The target is a bacterial LPS-assembly lipoprotein.

Target sequence: MWCSDGAARRRLGGLLLLGLPLLLAACNLRPLYSGAAGARLDTELAAIAIETPKTRTGWLLREQLERDLRASGRREEPRYLLRVRLERRQRPLAIQLDDSTTRFDLTLAAFFTLLDRADGKPIYRSSVRRIASYNVVDAPFATLIAEQDAERRAAVEISRAIRTRLALFFADREP

Starting minibinder sequence: SEEERERLERRLRLLQIILPLIQKNERVPGDWDDTEEDRAAAAEEQARADAEQERRIADTERQIAEVEARLA

Structure prediction before any mutation:
């Protein structure tokens, strides 16, 4: 029972000293993307060759995956193949009462397999799904632009989700 | 009335833009999967998506016909 200390300056100093380690611990909560673990992850991601469908959506996704998986600037000989299958669906949410606008959801679903290039065997398989919304209006060019923007937004989000899944996979493989 | 006709004409133009968008759905063949179990699951999901797409197309075509009848 050490309740009799009347030195407010000591207690304030003690609170500051206790608070500082907590702040440092918060900075250490991101070991996956820093230090030696981050460097190994960057190496593994850079070693992934990318294969997507030969469609407009597939080319958008491939472009974004190249950027996201090689963000470190590291260049590696391919050790893995990421093979992606895409499903693309569009649906109206409602036809508006004003008869001039409706809202559409564009859903992009990616099913992907990570293969070891040495033996061609799958080592990881997963799927991700993202939705991007846009408005359909009775002006075809405006609708085309909105659809293309939604497609690009969905592809960006899919690429980021794939990278996260791959990062978790490689992190779980290491002791 | 003239206002109602204008509304119906705008709705018809909108529906005519919507129909090809629904028809633009993109699928990858199910033979991508490695195992028979995975191929069967993919085929089932595809069948549900195809049925949903068919219903949306039919509903949009029905709405077009309804608007066209009212404009006649």
């Amino acid at each position: 029972m050490w309740c009799s200390d009347g030195a407010a300056r000591r207690r304030l100093g003690g609170l500051l000293l206790l608070g500082l380690p907590l702040l440092l611990a918060a900075c250490n909560l991101r070991p996956l993307y820093s230090g030696a673990a981050g460097a190994r992850l960057d190496t593994e991601l850079a070693a992934i060759a990318i294969e997507t469908p030969k469609t407009r959506t597939g080319w958008l996704l491939r472009e974004q995956l190249e950027r996201d998986l090689r963000a470190s600037g590291r260049r590696e000989e391919p050790r893995y193949l990421l093979r992606v299958r895409l499903e693309r669906r569009q649906r109206p949410l409602a036809i508006q009462l004003d008869d001039s606008t409706t809202r559409f959801d564009l859903t992009l679903a990616a099913f992907f397999t990570l293969l070891d290039r040495a033996d061609g065997k799958p080592i990881y398989r997963s799927s991700v799904r993202r939705i991007a919304s846009y408005n359909v209006v009775d002006a075809p060019f405006a609708t085309l632009i909105a659809e293309q923007d939604a497609e690009r937004r969905a592809a960006v989000e899919i690429s980021r989700a794939i990278r996260t899944r791959l990062a978790l996979f490689f992190a779980d493989r290491e002791p | 009335s003239e206002e109602e006709r204008e509304r119906l004409e705008r709705r018809l133009r909108l529906l005519q833009i919507i129909l090809p968008l629904i028809q633009k759905n993109e699928r990858v063949p199910g033979d991508w999967d490695d195992t028979e179990e995975d191929r069967a699951a993919a085929a089932e999901e595809q069948a549900r998506a195809d049925a949903e797409q068919e219903r949306r197309i039919a509903d949009t075509e029905r709405q077009i016909a309804e608007v066209e009848a009212r404009l006649a």

All structures and binding effects described here are predicted by computation, and none is measured.

## Design 1: L21S and D34I

L21S in the binder's first helix and D34I in its loop together give a far poorer predicted binder. In the starting sequence, L21 rests against target F104 and V136, and D34 forms a salt bridge with target R125. The variant cannot be placed reliably on the target. Losing either the hydrophobic contact or the charge pair could be responsible. The start remains the parent sequence.

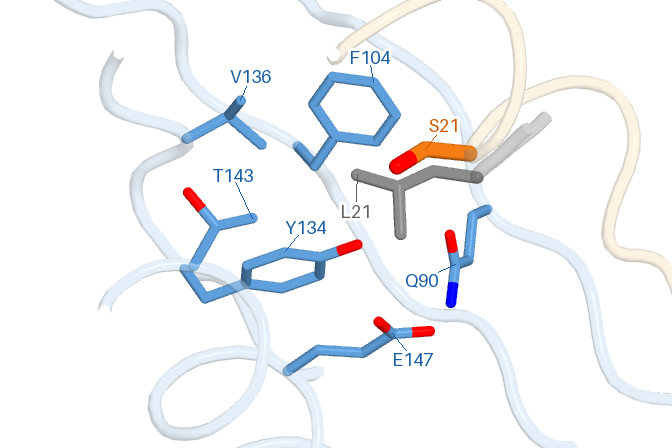
L21S, with the old side chain in gray, the new one in orange, and target residues including F104 and V136 in blue. Only one of the repeated predictions is pictured each time, with dashes for its possible hydrogen bonds; the discussion ignores those that don't recur across predictions.

## Design 2: R27F

The loop change R27F leaves predicted binding about the same. Binder R27 sits near another positive charge, target R89, while phenylalanine lies against target E87 and R89. Binder D50 loses its salt bridge to R89, which may offset any relief from repulsion. The change is not kept.

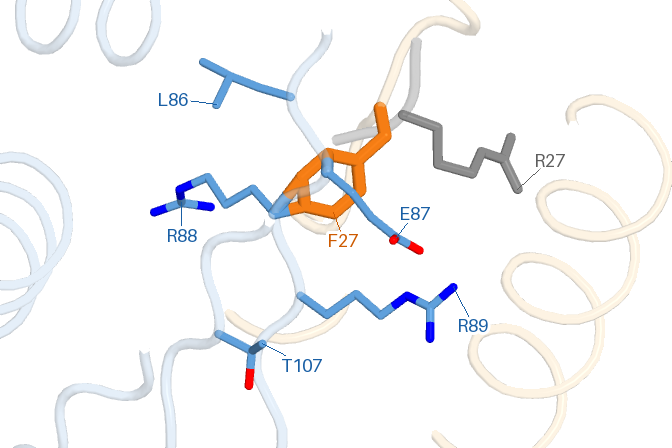
R27F beside target E87, R88 and R89.

## Design 3: N25V

With N25V in the loop, predicted binding is much stronger. Asparagine contacts target R89 and hydrogen-bonds to the backbone of target Q90; valine keeps only the R89 contact. The contacts alone do not explain the gain. Valine favors an extended backbone, so it may help hold neighboring binder E26 in its backbone pairing with target strand residue R88. This design becomes the parent sequence.

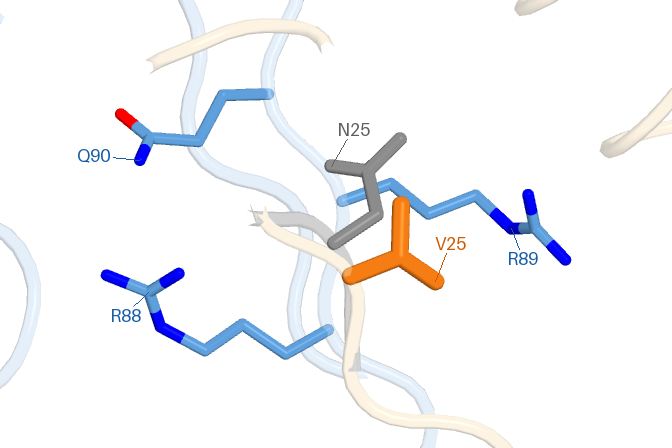
N25V beside target R88, R89 and Q90.

## Design 4: L21V

L21V, in the first helix, is strongly disfavored by the calculation. The shorter side chain still meets target F104 but exchanges target V136 for Q90. Elsewhere, binder V28 shifts from target F111 to P53, binder E26 gains a salt bridge with target R88, and binder D34 loses its bridge to target R125. Leucine's reach across F104 and V136 appears to matter for seating the binder, and L21 stays.

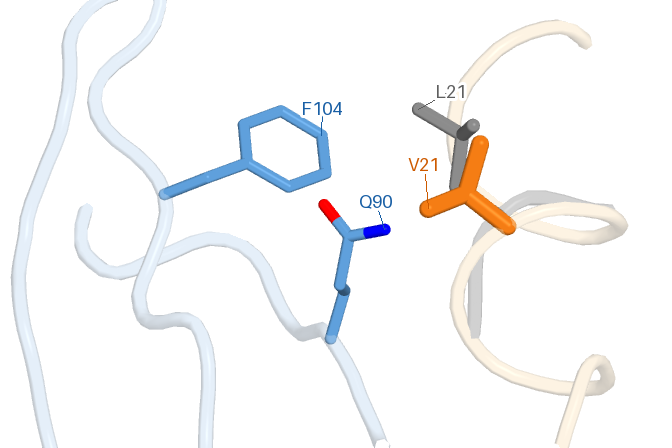
L21V near target Q90 and F104, with the old binder superimposed on the new pose.

## Design 5: R27V

The loop variant R27V is predicted to bind worse. Valine removes the positive charge near target R89 and touches target E87. Binder E26 gains a hydrogen bond to target T57, but binder Q53 loses its hydrogen bond to R89 and binder V28 leaves target F111. Unlike phenylalanine, valine does not contact R89, so a longer side chain may suit this position better. The parent sequence stands.

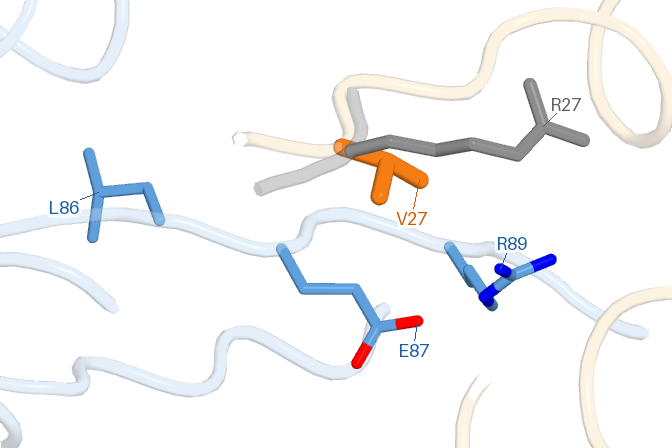
R27V with target L86, E87 and R89.

## Design 6: I18M and A42L

Combining I18M in the first helix with A42L in the second gives a better predicted binder. Methionine keeps isoleucine's contacts with target T102 and F104 and also reaches P92. Leucine meets target F111, where alanine has no steady partner.

Binder Q46 and the backbone of binder V28 gain hydrogen bonds to target E87, and binder R56 meets target P92, while binder R11 loses a salt bridge to target D99. Both longer side chains plausibly cover more nonpolar surface, but their contributions cannot be separated. Both enter the parent sequence.

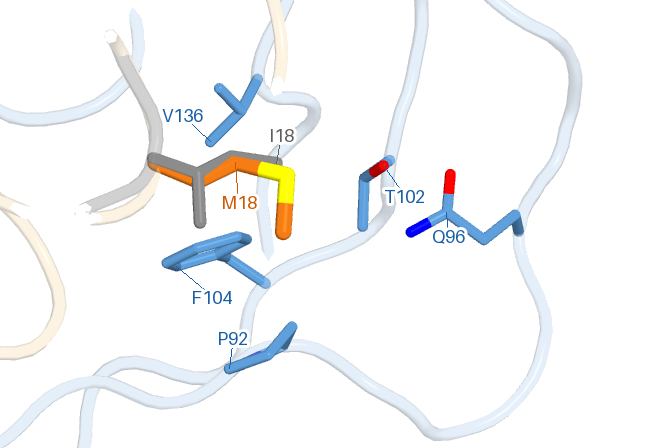
I18M among target P92, T102 and F104.

## Design 7: L21V and R27E

Predicted binding is weaker when the helix change L21V accompanies the loop change R27E. V21 again touches target Q90 and F104 and misses V136. E27 replaces the like-charge pairing with target R89 by a salt bridge. However, binder E45 now lies near the similarly negative target E87, and binder V28 loses its backbone hydrogen bond to that residue.

The drop is smaller than with L21V alone, so E27 may compensate in part, although the parent sequences differ. Neither change is kept.

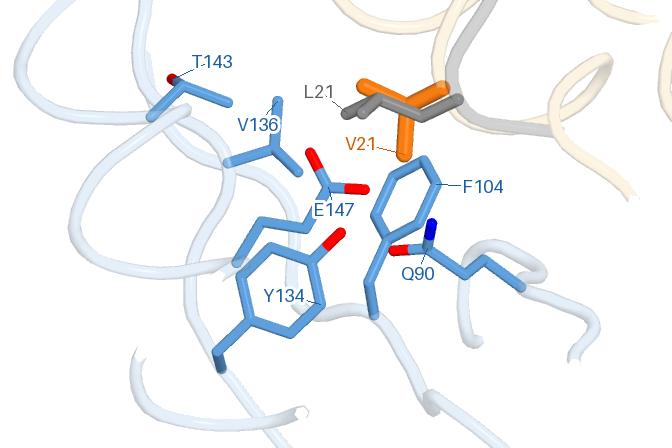
L21V with target Q90, F104 and V136.

## Design 8: M18L and L21Q

The design with M18L and L21Q, both in the first helix, is predicted to bind far more weakly. In the parent sequence, M18 and L21 together cover target P92, T102, F104 and V136. No dependable bound arrangement emerges for the variant. A polar glutamine on this largely nonpolar patch is a likely cause, consistent with the other L21 replacements, but M18L may contribute. Both changes are dropped.

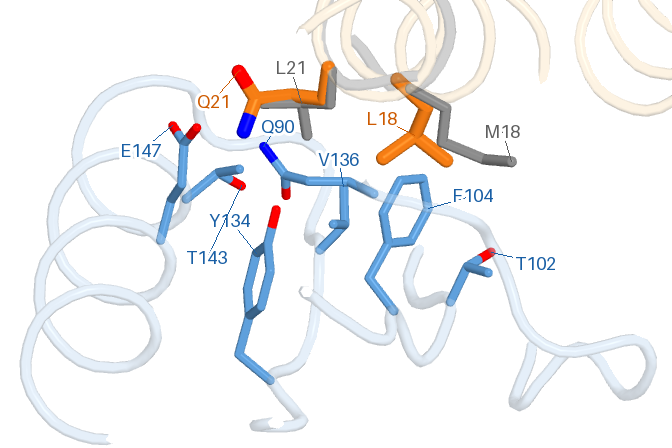
M18L and L21Q overlaid on the parent sequence's pose, near target T102, F104 and V136.

## Design 9: D34G and R56D

With D34G in the loop and R56D in the second helix, the design is predicted to bind more tightly. Glycine gives up the salt bridge to target R125 and only grazes it. D56 forms a salt bridge with target R91, where arginine brings a like charge, and preserves the contact with target P92. Binder Q53 loses its hydrogen bond to target R89.

Relief of repulsion at R91 could explain the gain, as could glycine's backbone freedom in the loop. Both changes join the parent sequence.

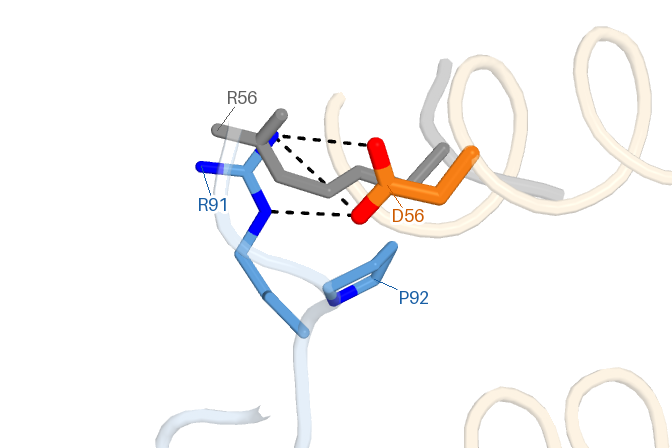
R56D beside target R91 and P92.

## Design 10: R11Q and T35D

R11Q in the first helix and T35D in the loop make an equivalent predicted binder. Q11 retains the backbone hydrogen bond to target D99, which needs no particular side chain, and also leans against that residue. Binder position 35 only brushes target R125 either way, so the added negative charge finds no firm partner. Neither change is carried forward.

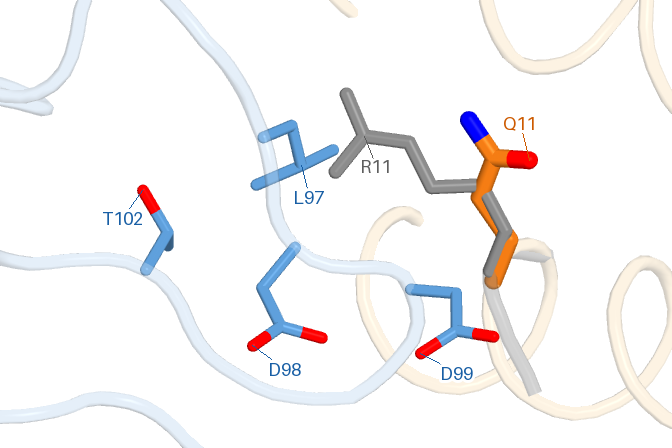
R11Q near target L97, D98 and D99.

## Design 11: V28D and E45V

The calculation disfavors V28D in the loop combined with E45V in the second helix. Binder V28 lies across target R85, L86, E87 and F111. Aspartate keeps the backbone pairing with L86, adds a hydrogen bond to that backbone and touches target P53, but loses E87 and F111. V45 gives up glutamate's salt bridge to target R129.

Nearby, binder E26 leaves target T55, pairs with target R88 and approaches the like-charged target E151. Since position 28 loses nonpolar contact and the loop's other contacts shift, V28D is a plausible cause, though it is not tested alone. The parent sequence is retained.

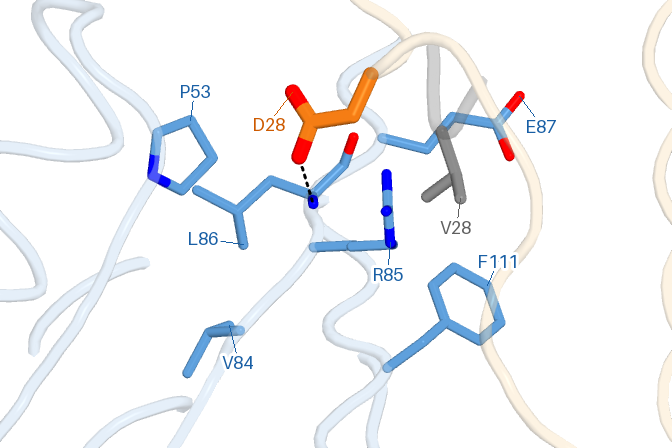
V28D among target P53, R85, L86, E87 and F111.

## Design 12: D38E and D56N

Predicted binding is essentially unchanged by D38E and D56N in the second helix. The longer E38 forms a salt bridge with target R125, which aspartate hardly reaches. N56 stays against target P92 but loses the bridge to target R91. These effects may cancel, or both may be small. Neither change is adopted.

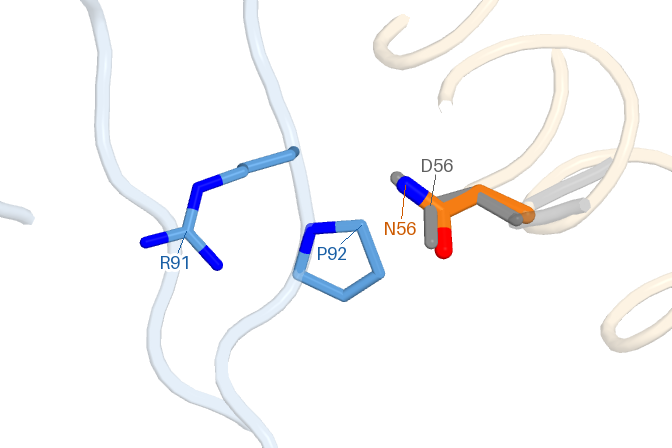
D56N beside target R91 and P92.

## Design 13: D56I

D56I alone is predicted to bind about as well as the parent sequence. Isoleucine rests on target R91 and P92 without a salt bridge. Binder Q53 regains its hydrogen bond to target R89, while binder E52 loses contact with R91. A negative charge at position 56 therefore appears dispensable, although the parent sequence keeps D56.

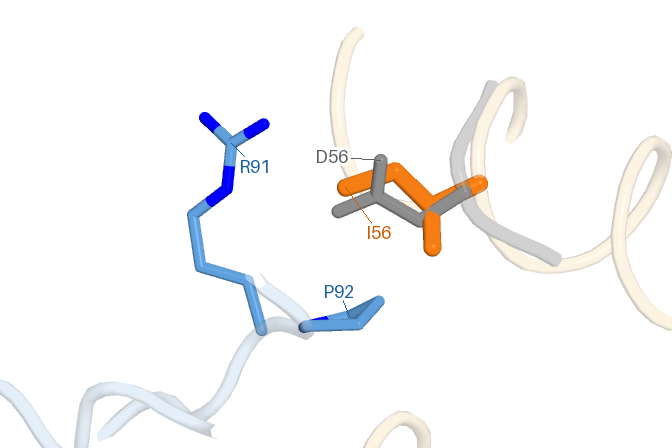
D56I with target R91 and P92.

## Design 14: E45K and D56K

The second-helix charge reversals E45K and D56K are neither favored nor disfavored by the calculation. The salt bridges to target R129 and R91 disappear, leaving K45 without a steady partner and K56 against target P92. Binder D33 and Q53 gain hydrogen bonds to target T113 and R89, respectively.

Both bridges seem expendable. This points further toward V28D as the liability in design 11, and argues against charge alone explaining design 9. The changes are not kept.

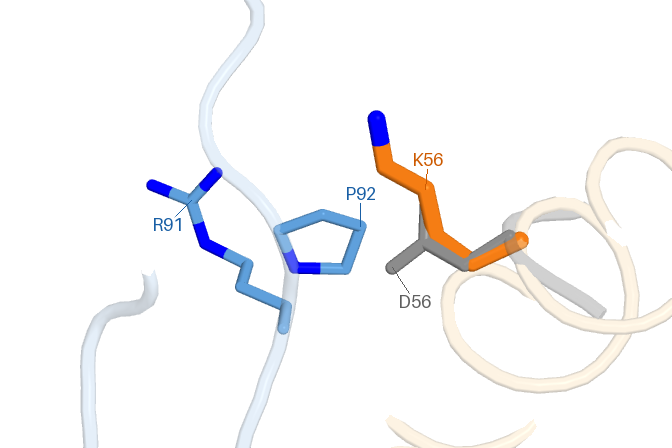
D56K next to target R91 and P92.

## Design 15: I17K

I17K in the first helix yields a comparable predicted binder. Isoleucine contacts target D138, A139, P140 and T143, whereas lysine contacts target V136 and T143. Binder R13 now also lies against D138. Lysine's long hydrocarbon stem may replace enough of the nonpolar contact. The parent sequence keeps I17.

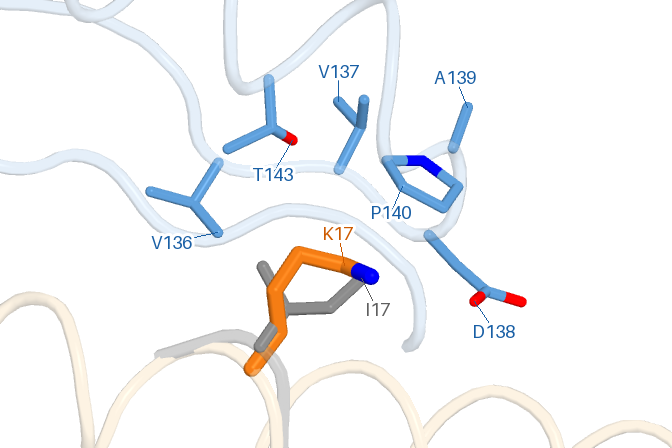
I17K among target V136, D138, P140 and T143.

## Design 16: R10L and R11E

With R10L and R11E in the first helix, predicted binding holds about level. L10 loses arginine's contact with target S100 and only skims target D99 and D138. E11 loses the backbone hydrogen bond to D99 and puts a like charge beside it. Tolerance of both suggests that this edge of the interface contributes little. Neither change is retained.

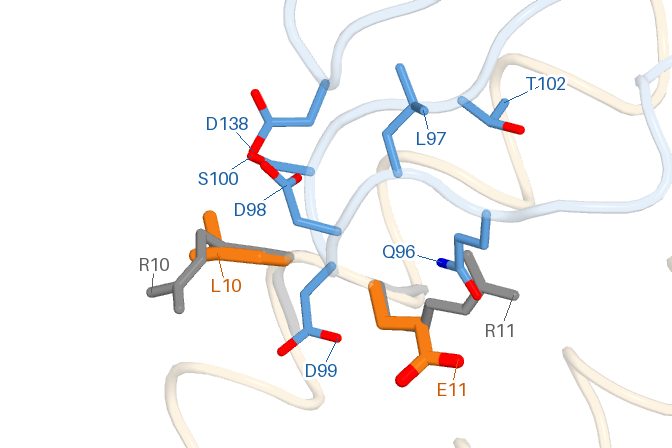
R10L and R11E near target D99, S100 and D138.

## Design 17: E26Q

The loop change E26Q makes no appreciable difference to predicted binding. Like glutamate, glutamine hydrogen-bonds to target T55, lies against T55 and R88, and pairs with the R88 backbone. Shape and hydrogen bonding seem to matter more here than charge. E26 stays.

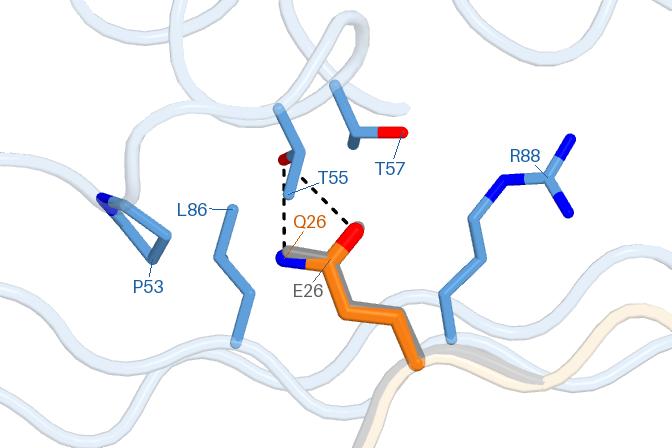
E26Q with target T55, T57 and R88.

## The resulting sequence

Design 9 is the best of the series and a far better predicted binder than the start. It carries I18M, N25V, D34G, A42L and R56D.

Final sequence: SEEERERLERRLRLLQIMLPLIQKVERVPGDWDGTEEDRAALAEEQARADAEQERDIADTERQIAEVEARLA

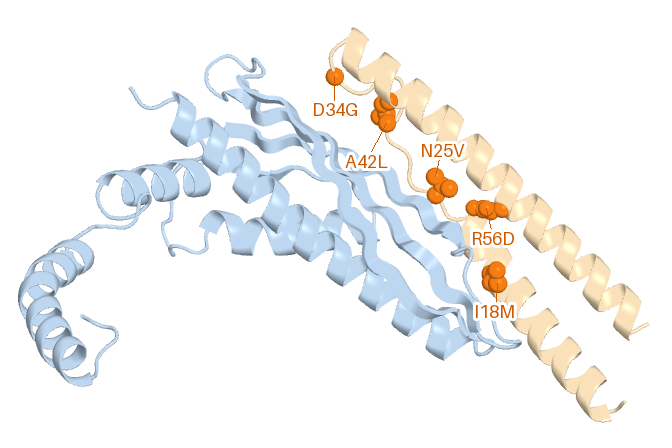
The whole final complex, with the target in pale blue, the binder in pale orange, and side chains that differ from the start as orange spheres.

## What this target wants from a binder

The predictions favor a hydrophobic face on the binder's first helix, with L14, M18, L21 and I22 covering the region around target P92, F104 and V136. Leucine at 21 is the clearest preference: every design replacing it is a poorer predicted binder.

In the binder's loop, they favor valine at 25, the only change that improves predicted binding on its own, alongside backbone pairing from positions 26 and 28 to target R88 and L86. Position 26 accepts glutamate or glutamine. Nonpolar binder V28 and L42 cover target F111, although L42 is supported only jointly with M18, as G34 is with D56.

Although the target surface is rich in arginine, the calculation shows little preference for individual peripheral salt bridges, and binder positions 10, 11, 17, 45 and 56 tolerate altered charge. The predictions argue for preserving the hydrophobic contacts and backbone pairing first, and for avoiding a shorter or polar side chain at 21, valine at 27 and probably aspartate at 28.